# Designing a nanobody against ferrous iron transport protein A

The target is ferrous iron transport protein A from Alphaproteobacteria: MMNRRHSADKALPLALAGEGEHVRIHGLKGGKGLTRRLMDLGLALGSEVRIIQRRPGGAMIVARGNLRVALGAGMAQKVMVTISPPEKPRDDEMLANGAAA

The starting nanobody, numbered sequentially along its chain: EVQLVESGGGLVQPGGSLRLSCAASGYTIKNNHVGWYRQAPGKGREFVAAIFSDGDTDYADSVKGRFTISRDNSKNTVYLQMNSLRAEDTAVYYCAAVDIGPTGTRYWGQGTQVTVSS

Modelled complex:
Amino acid sequence: MMNRRHSADKALPLALAGEGEHVRIHGLKGGKGLTRRLMDLGLALGSEVRIIQRRPGGAMIVARGNLRVALGAGMAQKVMVTISPPEKPRDDEMLANGAAA
Amino acid sequence: EVQLVESGGGLVQPGGSLRLSCAASGYTIKNNHVGWYRQAPGKGREFVAAIFSDGDTDYADSVKGRFTISRDNSKNTVYLQMNSLRAEDTAVYYCAAVDIGPTGTRYWGQGTQVTVSS
């Protein structure tokens, strides 16, 4: 059944996805080099991953099934993903994150 | 505590312009990713634009060439300049900031209404 696309713009950079979110790789903003690097990591268009951890400097660790993949900050900015509509901030996590300033 | 406050929304005619602001307190937008999202009545929230910690930017295809995101670190504020507005741009616009710390949690503003009507 067709998803009602609220817009062709539902994809967002992977770098903006939060921990614990499930995303599907929708597109890549880069040339053959980015595509090759993604494939070397065992990922491709249509792969589903879950955000495991965000690292200082913008790197991310994602999971595809049992595979853990580290993505550099530049790659995370150029990998486009789709997720569920953005969640509202949870109060307890907002307080914890506020302490990290 | 962290707060993001959007402002600058309003009523504008097609073809017009608006500049949205996202002012942060308790949170330093320098070195962080900040995004703009929008939600039209009866629809889901969708990505509009992002400015990343390194200063690179990205845009949804529907707004590319018309919207520009920018950051003023001295005012701890992110802006969305919206030009050539169309009726389909009508929505509540939200900014969200991603904390690069251990939790990776997004912080959301309360939203500002943009209405494009002839």

All structures and binding outcomes here come from computational prediction, and none has been measured.

## Phe52His

Swapping Phe52 for histidine in the binder's CDR2 is predicted to be damaging. The phenylalanine rests against the target's Pro13, Ala15, Leu16 and Gln77, while the histidine design cannot be placed reliably on the target. A smaller, more polar ring probably suits this largely hydrophobic patch less well. The starting nanobody remains the parent sequence.

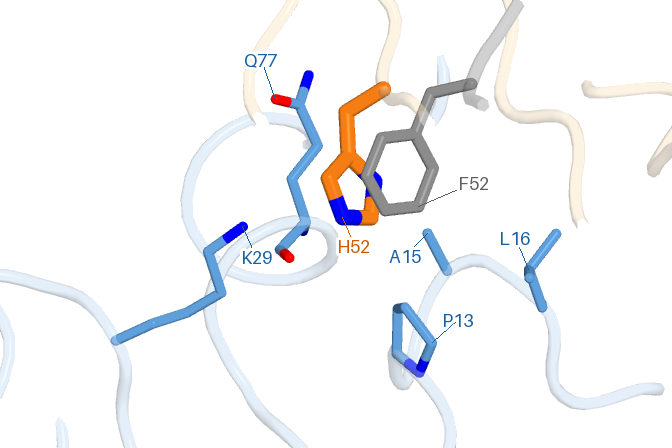
Phe52His near target Pro13, Ala15, Leu16 and Gln77, with the old side chain gray, the new one orange and target residues blue. Dashes in these pictures mark polar contacts in a single prediction; only those that persist from model to model count as bonds in the text.

## His33Leu/Phe52His

Pairing His33Leu in CDR1 with Phe52His is inferior by the score. The parent's His33 lies against target Ala15 and Leu16, sharing that surface with Phe52. Leucine might seem a natural partner for those residues, but the pair yields no dependable binding mode and is dropped. Leucine's own effect remains unknown.

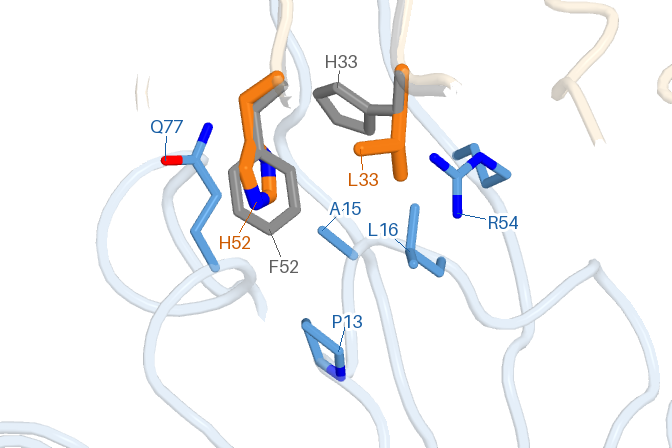
His33Leu/Phe52His overlaid on the parent's pose, near target Pro13, Ala15, Leu16 and Gln77.

## Asp54Thr

In CDR2, Asp54Thr is predicted to be tolerated, scoring about level with the parent sequence. Aspartate and threonine both just graze target Gln77, which suggests that the negative charge matters little at this stage. Asp54 stays.

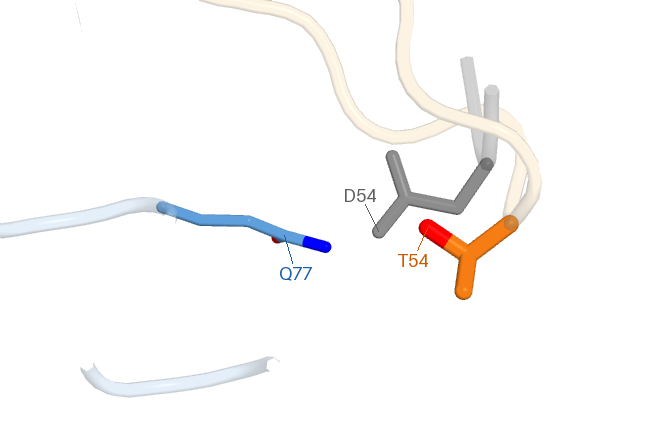
Asp54Thr beside target Gln77.

## Thr105Lys

The CDR3 swap Thr105Lys is predicted to be advantageous. Neither side chain keeps a consistent contact with the target, so the contacts do not explain the gain. The lysine design becomes the parent sequence.

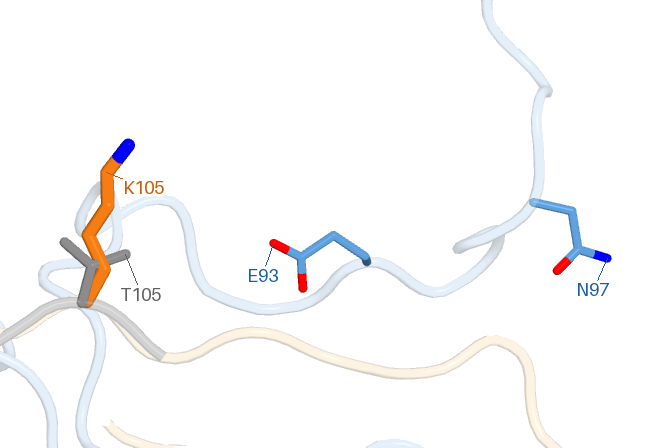
Thr105Lys with target Glu93 and Asn97.

## Ile100Leu

Ile100Leu, also in CDR3, is superior by the score. Isoleucine leans on target Arg54, whereas leucine settles against target Gly58. Elsewhere, the binder's Asp58 picks up packing against target Pro13. Leucine branches farther from the backbone, which may help it reach the surface left open by a glycine. The swap is kept.

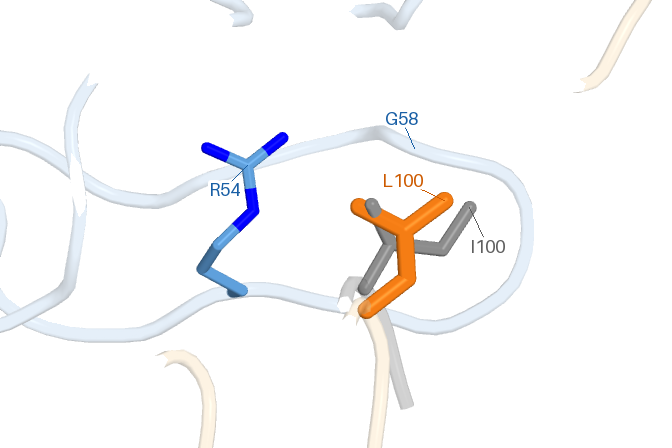
Ile100Leu near target Arg54 and Gly58, with the old binder overlaid on the new pose.

## Asp56Asn

Back in CDR2, Asp56Asn is predicted to be advantageous. The aspartate only brushes target Gln77, but asparagine forms a hydrogen bond with it. An amide can both donate and accept hydrogen bonds, making it a plausible match for glutamine. That seems to outweigh the accompanying loss of packing between binder Asp58 and target Pro13. Asn56 joins Leu100 and Lys105 in the parent sequence.

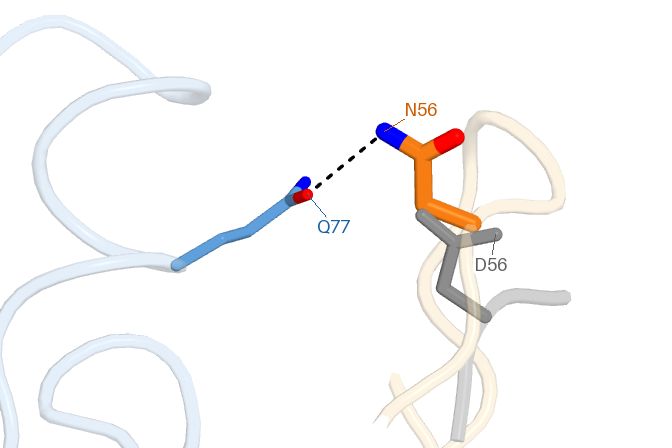
Asp56Asn beside target Gln77.

## Lys105Arg

Lys105Arg is predicted to be tolerated, with essentially no change in standing. In the current parent, the lysine lightly touches target Glu19, and arginine skims both Gly18 and Glu19. Either positive side chain appears acceptable near this acidic residue, and lysine is retained.

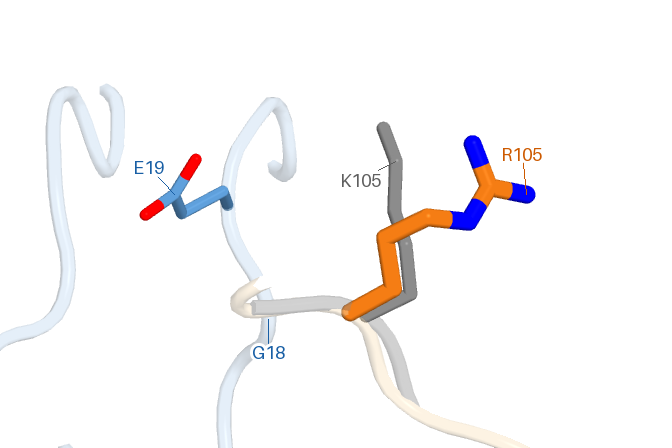
Lys105Arg near target Gly18 and Glu19.

## Phe52His in the updated parent

Made in the current parent sequence, Phe52His is predicted to be severely damaging. This time the contacts can be compared: histidine still lies against target Gln77 but loses Pro13, Ala15 and Leu16. A potentially repulsive pairing of binder Lys64 with target Lys29 also disappears, without rescuing the design. The hydrophobic contacts look like phenylalanine's main contribution, and Phe52 stays.

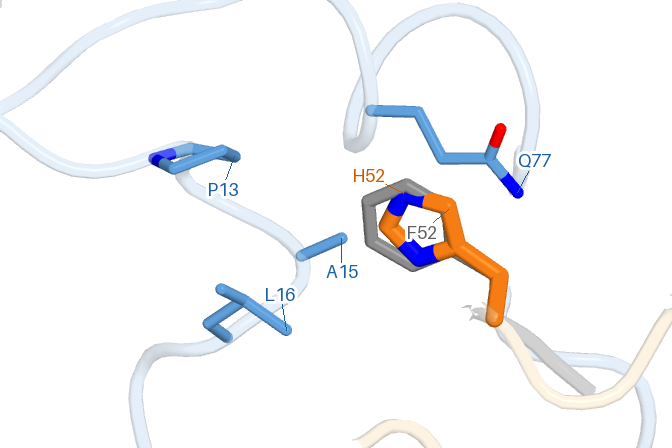
Phe52His with target Pro13, Ala15, Leu16 and Gln77.

## Val98Ile/Thr103Glu

The CDR3 pair Val98Ile/Thr103Glu is far inferior by the score. Isoleucine meets target Leu16 and Arg54 just as valine does, and position 103 stays in glancing contact with target Glu19. Extra bulk at 98 or repulsion between the glutamates could be responsible, but the unchanged contacts do not settle it. Neither swap is kept.

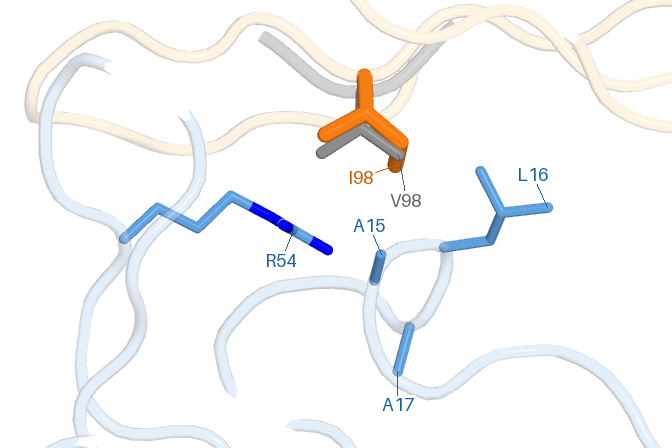
Val98Ile near target Ala15, Leu16, Ala17 and Arg54.

## Phe52Pro

Phe52Pro is predicted to be highly damaging, and is discarded. Where phenylalanine covers target Pro13, Ala15, Leu16 and Gln77, proline leaves the binder without a trustworthy placement. It removes the aromatic ring and restricts the CDR2 backbone, either of which could upset this part of the interface.

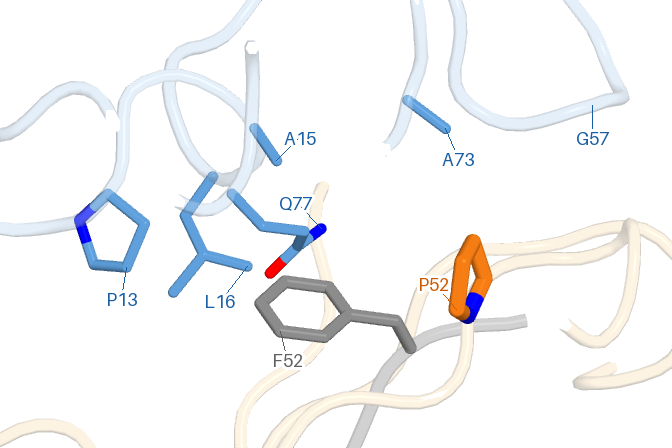
Phe52Pro with target Pro13, Ala15, Leu16 and Gln77.

## Gly104Leu

In CDR3, Gly104Leu is markedly inferior by the score. The glycine's backbone makes a hydrogen bond to the backbone of target Glu19. Leucine gives this up and lies against target Arg54, Arg55 and Pro56, while binder Asp58 regains target Pro13.

The new packing evidently does not compensate. Glycine's small size and flexibility may be what lets the two backbones meet, and it remains in the parent sequence.

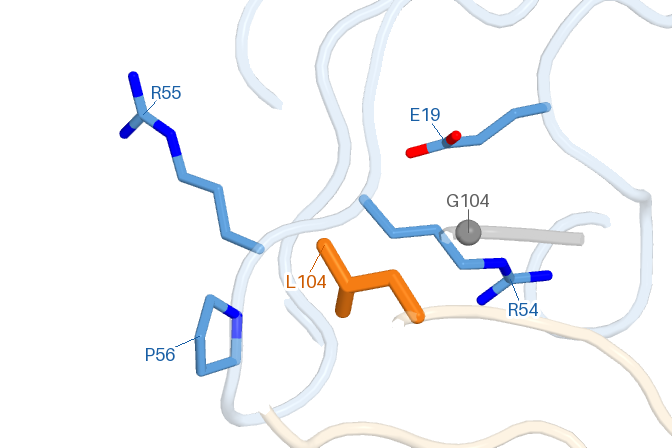
Gly104Leu with target Glu19, Arg54, Arg55 and Pro56.

## His33Gln/Gly104Tyr

Combining His33Gln with Gly104Tyr is predicted to be strongly damaging. The swaps replace both the ring that rests on target Ala15 and Leu16 and the glycine that bonds to target Glu19, and no reliable complex emerges. The loss fits a need for glycine at 104, though it cannot be assigned to either swap alone. Both are dropped.

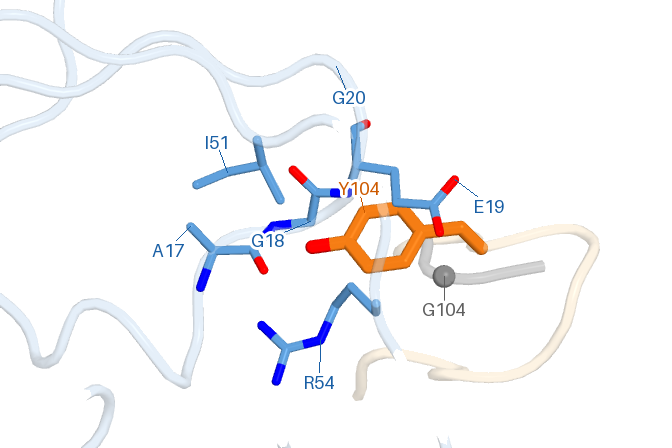
Gly104Tyr overlaid on the parent's pose, near target Ala17, Gly18, Glu19 and Arg54.

## Thr103Tyr

On its own, Thr103Tyr is inferior by the score. Tyrosine, like threonine, only grazes target Glu19, so the larger side chain adds no real packing. The contacts give no clear reason for the decline. Threonine stays.

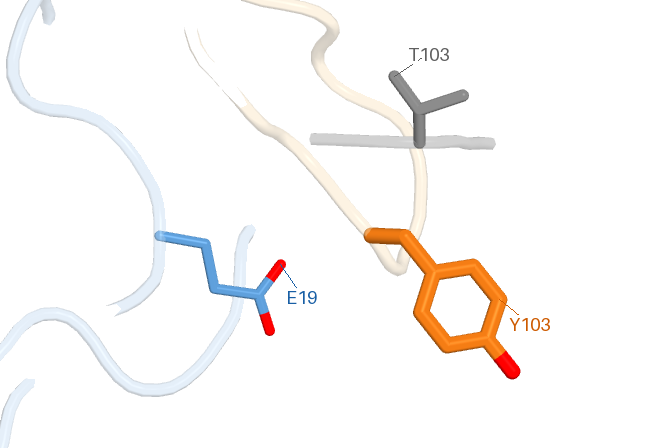
Thr103Tyr beside target Glu19.

## Ser53Trp

The CDR2 swap Ser53Trp is predicted to be damaging. Serine has only a faint contact with target Gly57, while tryptophan presses against it. Fuller contact does not help here, perhaps because so large a ring crowds the target loop or disturbs neighboring binder Phe52. The parent sequence keeps serine.

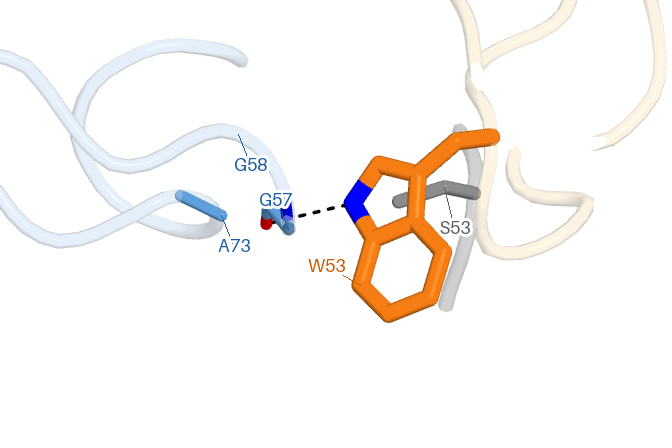
Ser53Trp near target Gly57, Gly58 and Ala73.

## Gly104Tyr/Lys105Tyr

The double swap Gly104Tyr/Lys105Tyr is far inferior by the score and is not carried forward. In the parent, Gly104 bonds to the backbone of target Glu19 and Lys105 brushes the same residue. With two tyrosines, the binder's placement becomes uncertain. Added bulk and lost charge may both contribute, although every design that replaces Gly104 fares very poorly.

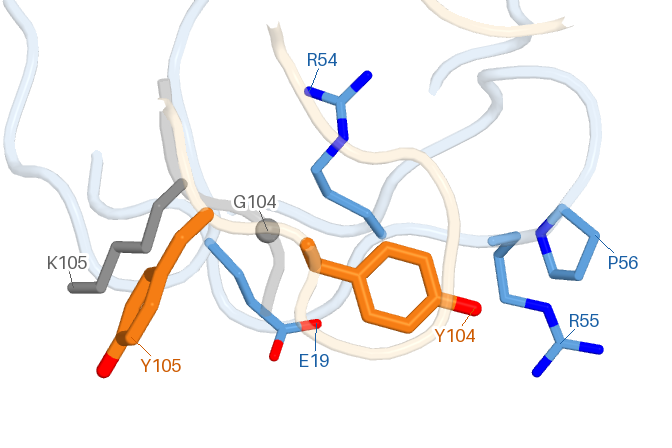
Gly104Tyr/Lys105Tyr with target Glu19, Arg54, Arg55 and Pro56.

## Val34Thr/Pro102Arg

Together, Val34Thr in CDR1 and Pro102Arg in CDR3 are predicted to be advantageous. Position 34 has only marginal contact with target Leu16 before and after, and neither proline nor arginine at 102 engages the target consistently. The contacts leave the gain unexplained, and neither swap can be credited alone. Both are kept.

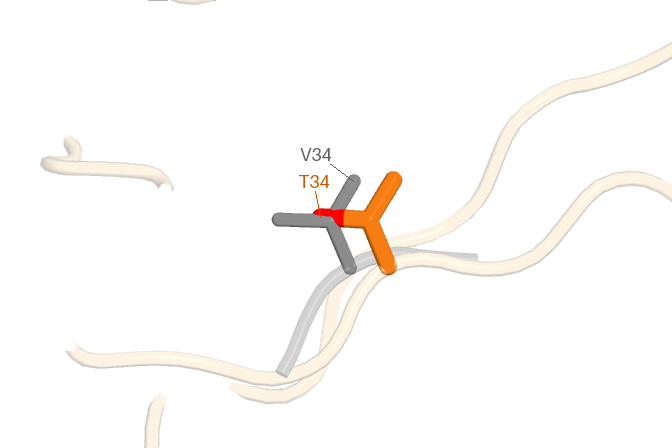
Val34Thr, with no target residue close enough to be drawn.

## The resulting nanobody

The best design carries Val34Thr/Asp56Asn/Ile100Leu/Pro102Arg/Thr105Lys. It is far superior to the starting nanobody by the score, and its interface is predicted with confidence.

Its sequence is: EVQLVESGGGLVQPGGSLRLSCAASGYTIKNNHTGWYRQAPGKGREFVAAIFSDGNTDYADSVKGRFTISRDNSKNTVYLQMNSLRAEDTAVYYCAAVDLGRTGKRYWGQGTQVTVSS

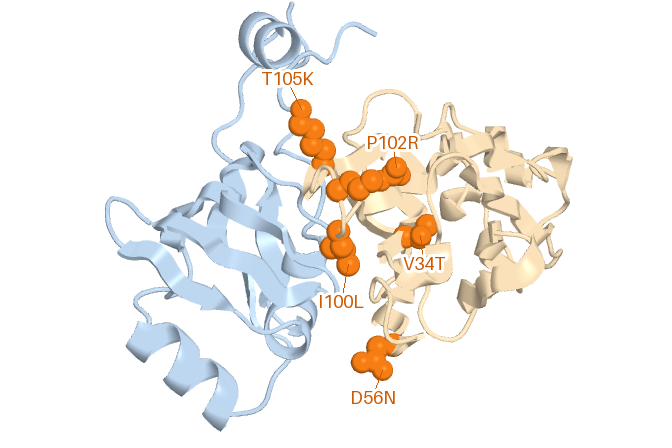
The final complex, with the target pale blue, the binder pale orange and side chains that differ from the start shown as orange spheres.

## What this target wants from a binder

The predictions favor hydrophobic cover for the target's Leu12, Pro13, Ala15 and Leu16. Binder Phe52 is the best-supported part of that cover, since both histidine and proline do worse. His33, Val98 and the framework residues Tyr37, Phe47 and Ala50 complete it, although none is tested alone. Nearby, leucine is preferred to isoleucine at binder position 100, where it finally rests against target Arg54 and Gly58.

Around this patch, the predictions favor matched polar groups. Target Gln77 forms hydrogen bonds with binder Asn56 and, in the final model, Asp54, with the neutral amide preferred to aspartate at 56. Binder Asp58 forms a salt bridge with target Lys29, and binder Arg106 with target Glu21, though neither is varied. Glycine is favored at binder position 104, where the backbone bonds to target Glu19, and either lysine or arginine serves at 105.

The swaps to avoid, by these predictions, are those that replace Phe52's hydrophobic ring, put a bulky side chain at 104, or add a large aromatic at 53 or 103. Extra packing can accompany a worse design, so preserving the hydrophobic cover and the backbone hydrogen bond appears to matter more.